The target was a Xenopus beta/gamma crystallin 'Greek key' domain-containing protein.

Target sequence: MSTIELFEFRDMHGDSVSLSADSPDLSLVGFLKRAQSLRVFGEPWIAFTDLRYKGHFVVYKEGSYNSIPSVSRLISSLRIVKGGLYEPKITLYEQANYGGRAQVLQKDADSLKPYGLYKLISSHKVEKGAWVIYEGEFYTGNTMVTIAGDTTADYGKTGWCYKASSVKSIEAIDTYLTVGQS

Starting minibinder sequence: SLEERVEGMSDKEALEVIKEYLVEKGGDPNSPVLSELAIQYYLHLKLAQEGDDEYLDEVIEDIEEELEEEIARQ

Co-folded model of the target and the binder:
Amino acid sequence: MSTIELFEFRDMHGDSVSLSADSPDLSLVGFLKRAQSLRVFGEPWIAFTDLRYKGHFVVYKEGSYNSIPSVSRLISSLRIVKGGLYEPKITLYEQANYGGRAQVLQKDADSLKPYGLYKLISSHKVEKGAWVIYEGEFYTGNTMVTIAGDTTADYGKTGWCYKASSVKSIEAIDTYLTVGQS
Amino acid sequence: SLEERVEGMSDKEALEVIKEYLVEKGGDPNSPVLSELAIQYYLHLKLAQEGDDEYLDEVIEDIEEELEEEIARQ
């Protein structure tokens, strides 16, 4: 069982809430932008500074975090990385509904041009790990964070058609500041 | 104030200004901790500029305290 426990103050003090499922809006449990420390049991969690898995984010593997630099009093949504971060794998598809050309990636791609899929991806499946899909090359521009078990059948419905340009796997010690995201 | 200095800057420019400020306070420019504190500071400054951050003063004190602890560990 995977849980994250958020604490109101540093050093696991004050009010707390325990979560065992993805949480797109922490106001629903009274903890929006309230946490100053946290504890993770089981699989890693991604903590986001904006609602619905947007904004700057930090990945927390199992452990206790007496302080949470970069996201203290900012955490607004949370996702579990089911299956962990090892051996990341994503399949990118040219057409919606997993059609057309497909490219499997198991490592970062600072540009999709070598694969002939630059700004042409319309759907994807994440088999393992967590990934950031970027609007610009070299990990720039607006982002979409996607994790194992996620499927996105139609980029047209999410406004991502003709945008995806680079893709980066997420590692446990990574922190991300996304430009233009909010 | 630092808030006034970074107003209107791009994210990258503002982060560099804030990192330089923390280095002036004694922070190690090569420390991942310094970079994380700069991000936290910047994001709270942005929220405060939008009228959305009730924690700015608390966060500034916490960042300064954490910086002092990092310096003491060096």

All structures and binding effects described here were computed, and none was measured.

## Round 1: D11E

In silico, D11E lowered affinity relative to the baseline, the best design so far and initially the starting sequence. Binder D11, in helix 2, had only grazed target V179. Glutamate kept the charge and added a methylene, but the variant could not be placed reliably on the target. So marginal a contact did not explain the loss.

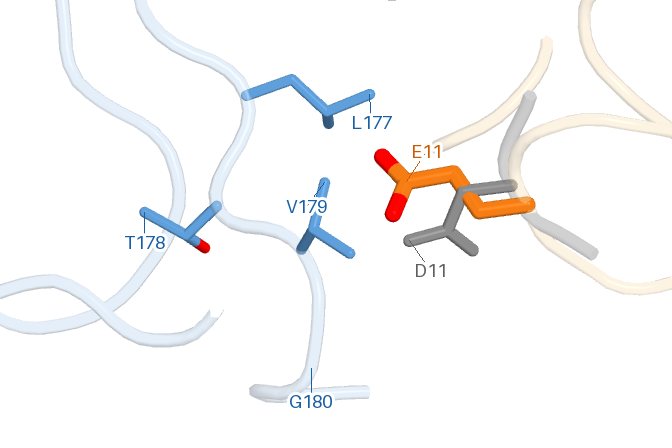
D11E near target L177 and V179, with the old side chain gray, the new one orange and target residues blue. Dashes in these pictures mark polar contacts in a single prediction; the discussion ignores those that don't recur across predictions.

## Round 2: E58S

Carrying E58S, the modelled complex appeared less stable than the baseline. Binder E58, in helix 4, had formed a salt bridge with target R73. Serine is short and uncharged, so loss of that pairing was a plausible cause, although the variant's binding mode was uncertain.

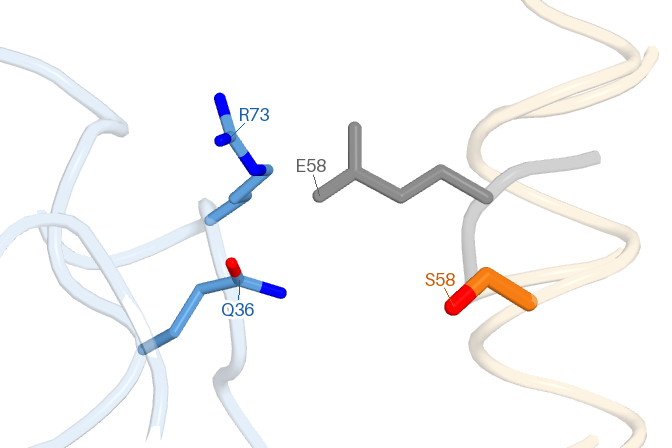
E58S with target Q36 and R73.

## Round 3: D11W and E69Y

Predicted engagement of the target by the D11W/E69Y variant waned. Binder D11 had lain at the edge of target V179, while E69 in helix 4 had paired with target R10. Both acids became bulky aromatics, and no dependable arrangement emerged. Tyrosine could not replace the salt bridge, but the effects of the two edits were not separable.

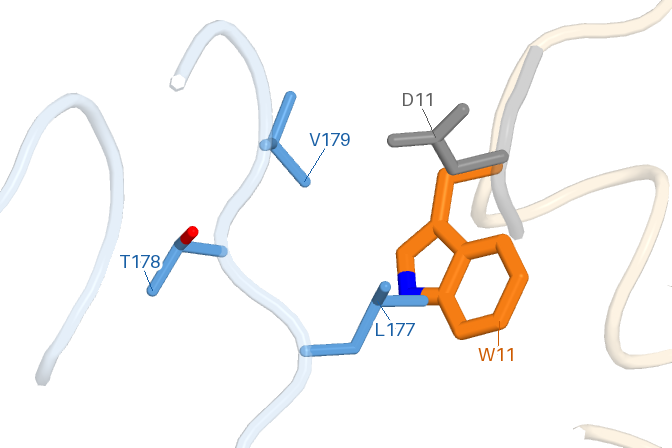
D11W near target L177 and V179, with the variant laid onto the earlier design's pose.

## Round 4: L47W and E69H

With L47W and E69H, the binder likely ranked below the baseline. Binder L47, in helix 3, had packed against target K33, and E69 had been bridged to target R10. The new contacts could not be established. Tryptophan may have crowded the lysine, or the largely neutral histidine may have given up a useful charge pair.

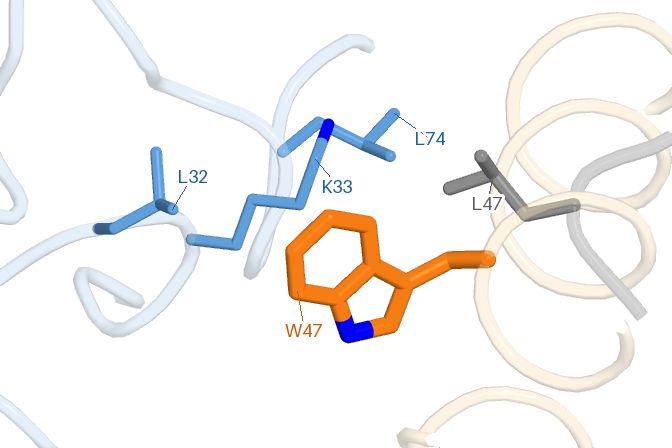
L47W with target L32, K33 and L74.

## Round 5: E36M and L43H

In silico, E36M with L43H reduced affinity. In binder helix 3, E36 had rested on target P69 and S70, with a backbone-to-backbone hydrogen bond to S70, and L43 had packed against target H56 and L74. The variant's position was unresolved. Methionine could in principle keep a backbone bond, whereas polar histidine may have suited the leucine contact poorly; neither edit was tested alone.

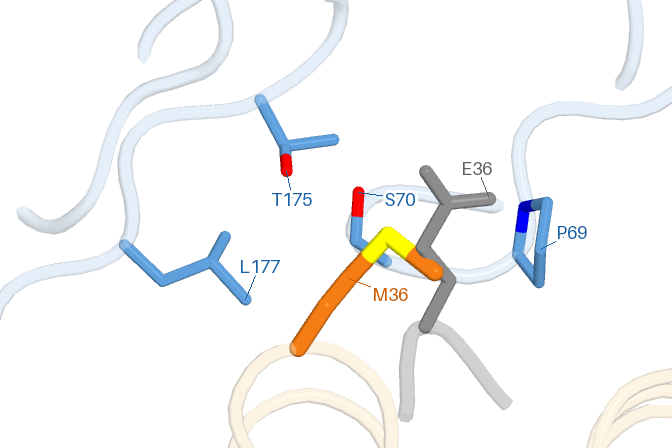
E36M with target P69, S70 and L177.

## Round 6: L37K

Carrying L37K, the complex was predicted to be less stable than the baseline. Binder L37, in helix 3, had made no lasting contact with the target, yet the lysine variant lacked a well-defined binding mode. Contacts offered no explanation, though a charge in place of leucine might have disturbed the binder's own packing.

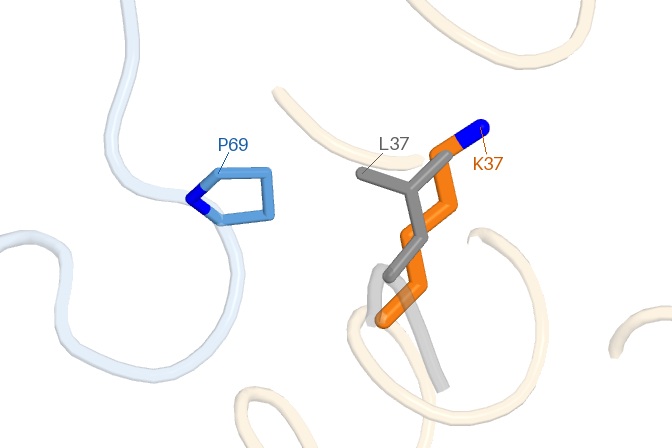
L37K near target P69.

## Round 7: Q40F and Y55D

Computed engagement weakened with Q40F and Y55D. Binder Q40, in helix 3, had hydrogen-bonded to the backbone of target S70 and packed against S70 and S72. Y55, in a binder loop, had lain against target R73. Phenylalanine cannot donate that hydrogen bond, and aspartate lacks tyrosine's broad face. Either change could have mattered, and no trustworthy geometry distinguished them.

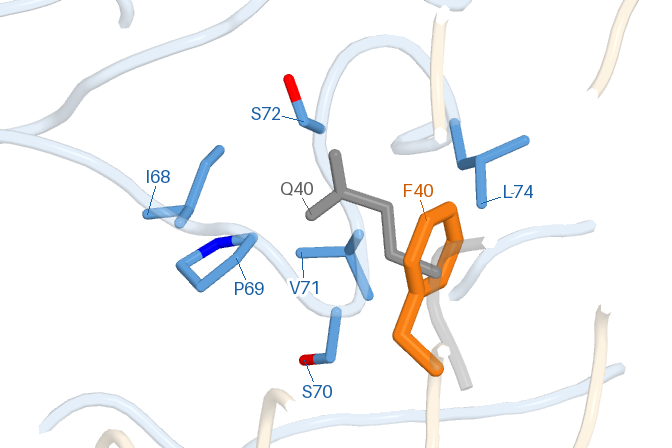
Q40F with target P69, S70, V71 and S72.

## Round 8: E66Q

With E66Q, the binder likely ranked alongside the baseline. Binder E66, in helix 4, had brushed target R10 and S67; glutamine did the same and also skimmed P69. Elsewhere, binder D62 gained a salt bridge to target R10, while Q40 lost its hydrogen bond to the target S70 backbone. These shifts may have offset each other, and the edit was not retained.

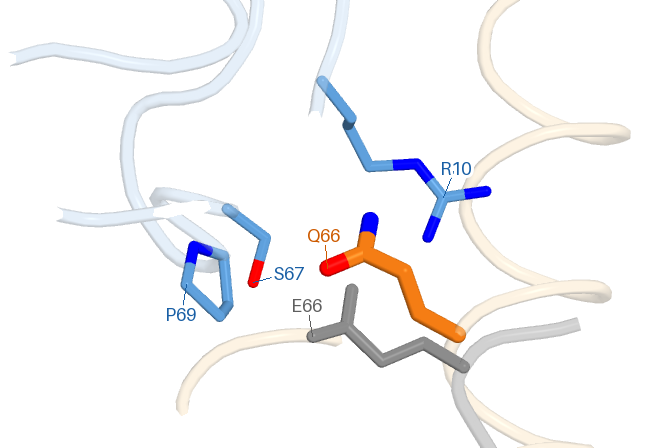
E66Q with target R10, S67 and P69.

## Round 9: Q49A

In silico, Q49A raised affinity. Neither glutamine nor alanine at this helix 3 position contacted the target consistently, but binder Q40 gained a hydrogen bond to the backbone of target S72. The benefit was presumably indirect, perhaps because alanine favors helices and steadied the one bearing Q40. Q49A was carried forward as the new baseline.

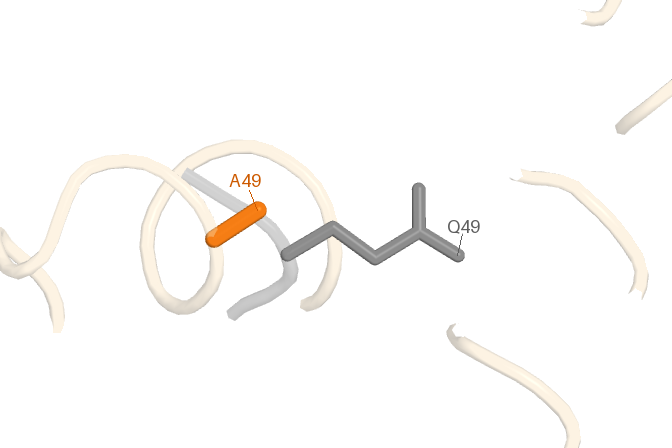
Q49A, with no target residue close enough to be drawn.

## Round 10: H44G and E58T

Carrying H44G and E58T, the modelled complex appeared far less stable than the new baseline. Binder H44, in helix 3, had hydrogen-bonded to the target S72 backbone and packed against R73 and L74, while E58 had paired with R73. Glycine removed a side chain and threonine a charge, so both edits probably weakened the hold on one target loop. The resulting placement was uncertain.

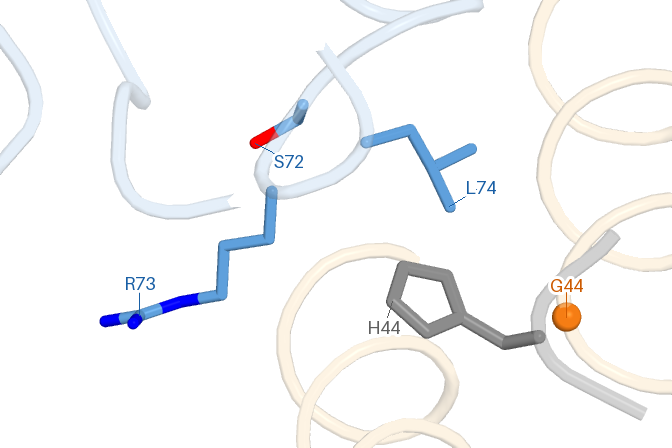
H44G with target S72, R73 and L74.

## Round 11: E58Q

Predicted engagement by the E58Q variant fell sharply. Glutamine nearly matches glutamate in size and shape but cannot form the salt bridge to target R73, and the variant had no reliable docking position. Together with the serine result, this suggested that charge at binder position 58 mattered more than polarity or reach alone.

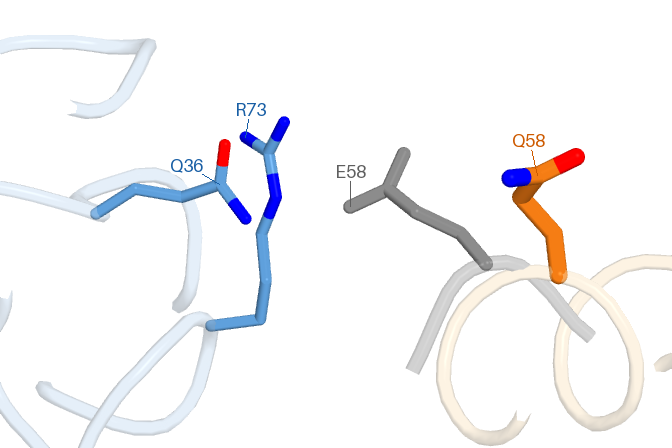
E58Q with target Q36 and R73, the variant laid onto the earlier design's pose.

## Round 12: I39A and Q40R

With I39A and Q40R, the binder likely ranked far below the baseline. In binder helix 3, I39 had packed against target H56 and S70, and Q40 had bonded to the backbones of S70 and S72. Alanine may have left a gap, and arginine may have been too long for that loop. With no clear arrangement, the loss could not be assigned to either.

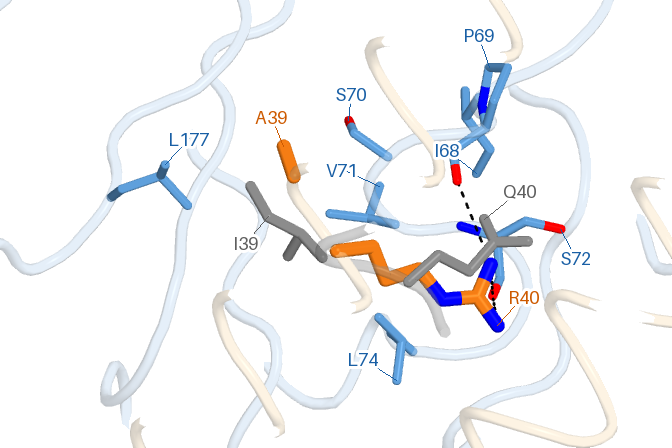
Q40R and I39A with target P69, S70, S72 and L177.

## Round 13: E36S and D62A

In silico, E36S with D62A lowered affinity substantially. Binder E36 had lain against target P69 and S70, and D62 in helix 4 had hydrogen-bonded to target Q36. Serine offered less packing surface, and alanine could not make the side-chain bond. Both losses were plausible contributors, but the variant's contacts remained undetermined.

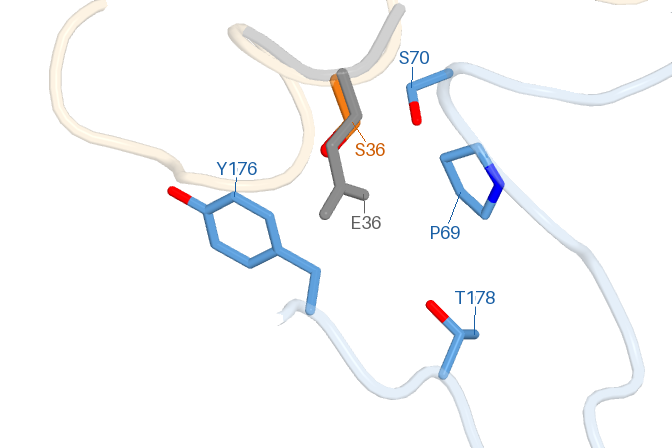
E36S with target P69 and S70, the variant laid onto the earlier design's pose.

## Round 14: L43H and E65Y

Carrying L43H and E65Y, the complex was predicted to be much less stable. In this baseline, binder L43 packed against target T49, H56 and L74, whereas E65 in helix 4 had no persistent target contact. The variant did not settle into a credible position. Histidine at 43 had now accompanied a loss twice, suggesting a poor fit, though always alongside another edit.

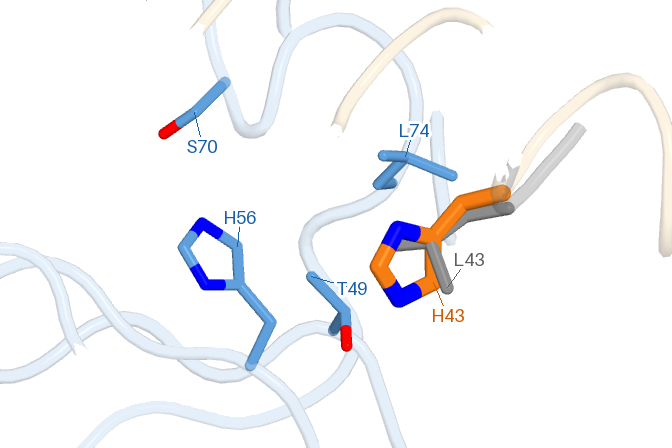
L43H with target T49, H56 and L74.

## Round 15: I39L

Computed engagement by the I39L variant declined. Binder I39 had fitted against target H56 and S70, and no dependable fit was obtained with leucine. The two residues share size and nonpolar character but branch differently, so this site appeared sensitive to shape.

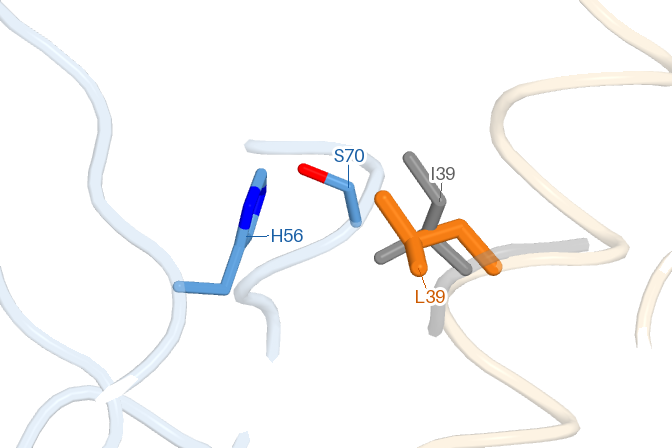
I39L with target H56 and S70.

## Round 16: L43W

With L43W, the binder likely ranked well below the baseline. Leucine had nestled against target T49, H56 and L74, and the tryptophan variant's orientation was unclear. The indole was probably too large. Taken with the histidine variants, this pointed to a preference for a medium-sized aliphatic side chain over a ring.

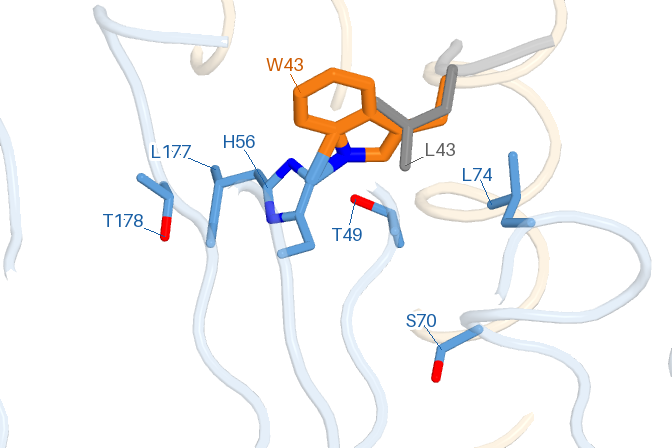
L43W with target T49, H56 and L74.

## Round 17: P32Q and Q40N

In silico, P32Q with Q40N raised affinity markedly. Binder position 32, in helix 3, had no steady target contact as either residue. N40 kept the hydrogen bonds to the target S70 and S72 backbones, added one to P69, and packed against P69 and S70 rather than S70 and S72. Binder E65 also gained a salt bridge to target R10, and E66 a hydrogen bond to target S67.

The shorter amide may have matched the loop better, while removing proline may have relaxed the helix. Neither edit was isolated, and both entered the baseline.

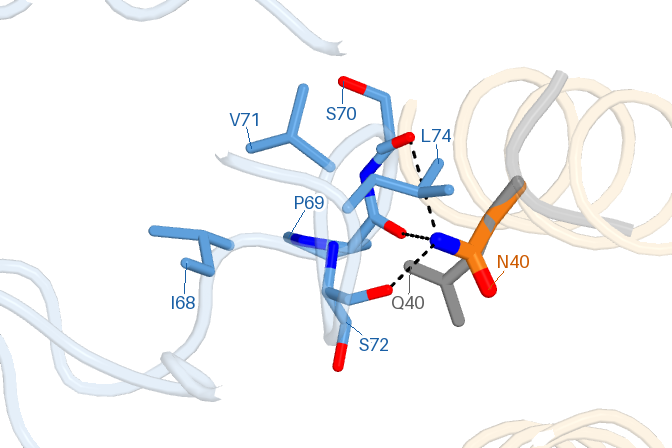
Q40N with target P69, S70, V71 and S72.

## Round 18: H44Y and D62K

Carrying H44Y and D62K, the modelled complex appeared far less stable than the updated baseline. Binder H44 had bonded to the target S72 backbone and rested on R73 and L74, and D62 had bonded to target Q36. Tyrosine may have been too long to keep the first bond, and lysine reversed a charge near target arginines. Either could have contributed, and the new geometry was uncertain.

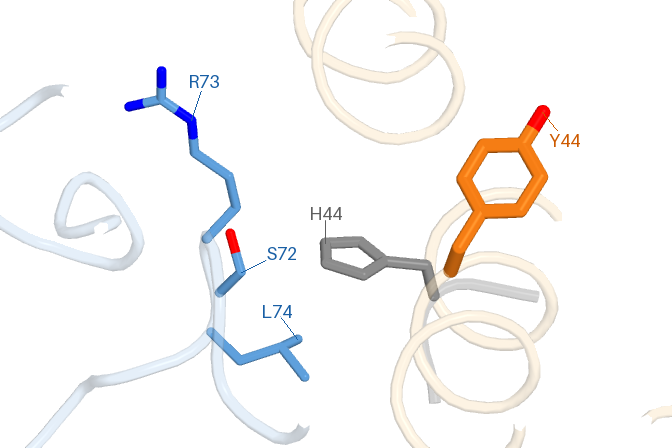
H44Y with target S72, R73 and L74, the variant laid onto the earlier design's pose.

## Final design

The best design carried P32Q, Q40N and Q49A. It had a confidently modelled interface and was predicted to bind far better than the starting sequence.

Final sequence: SLEERVEGMSDKEALEVIKEYLVEKGGDPNSQVLSELAINYYLHLKLAAEGDDEYLDEVIEDIEEELEEEIARQ

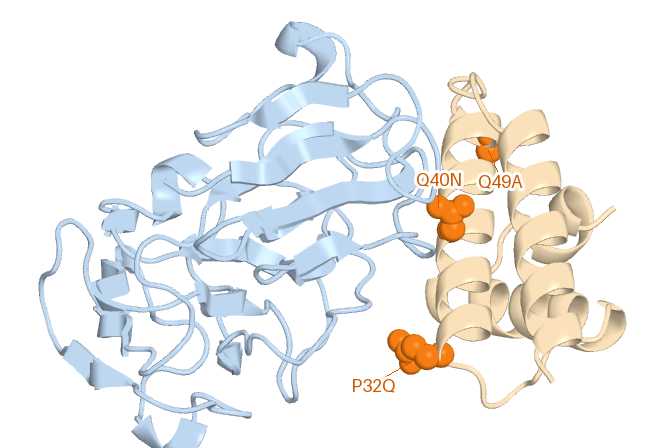
The final complex, with the target pale blue, the binder pale orange and side chains that differ from the start as orange spheres.

## What the predictions favored

The predictions favored a binder whose helix 3 followed the target loop from P69 to L74. A short amide at binder position 40 and histidine at 44 supplied hydrogen bonds to that loop's backbone. Around them, I39 and L43 packed against target H56, L43 against L74, E36 against P69 and S70, and L47 against K33. Isoleucine at 39 and leucine at 43 were preferred, as even single nonpolar replacements lowered predicted affinity.

On helix 4, the favored design was acidic, with E65 and E69 pairing with target R10, D62 bonding to Q36 and E66 to S67. Glutamate was also preferred at 58, although its salt bridge to target R73 was not among the final contacts, where V59 and H44 packed against that arginine. At the periphery, binder D11 and L15 rested on target V179.

The predictions argued against neutralizing E58, lengthening D11, introducing lysine at 37 or placing rings at 43. Bulky residues at 40 and replacements of H44, D62 or E69 were also disfavored, though only in paired edits. Positions outside the contact surface mattered too, since alanine at 49 improved predicted binding with no steady contact of its own.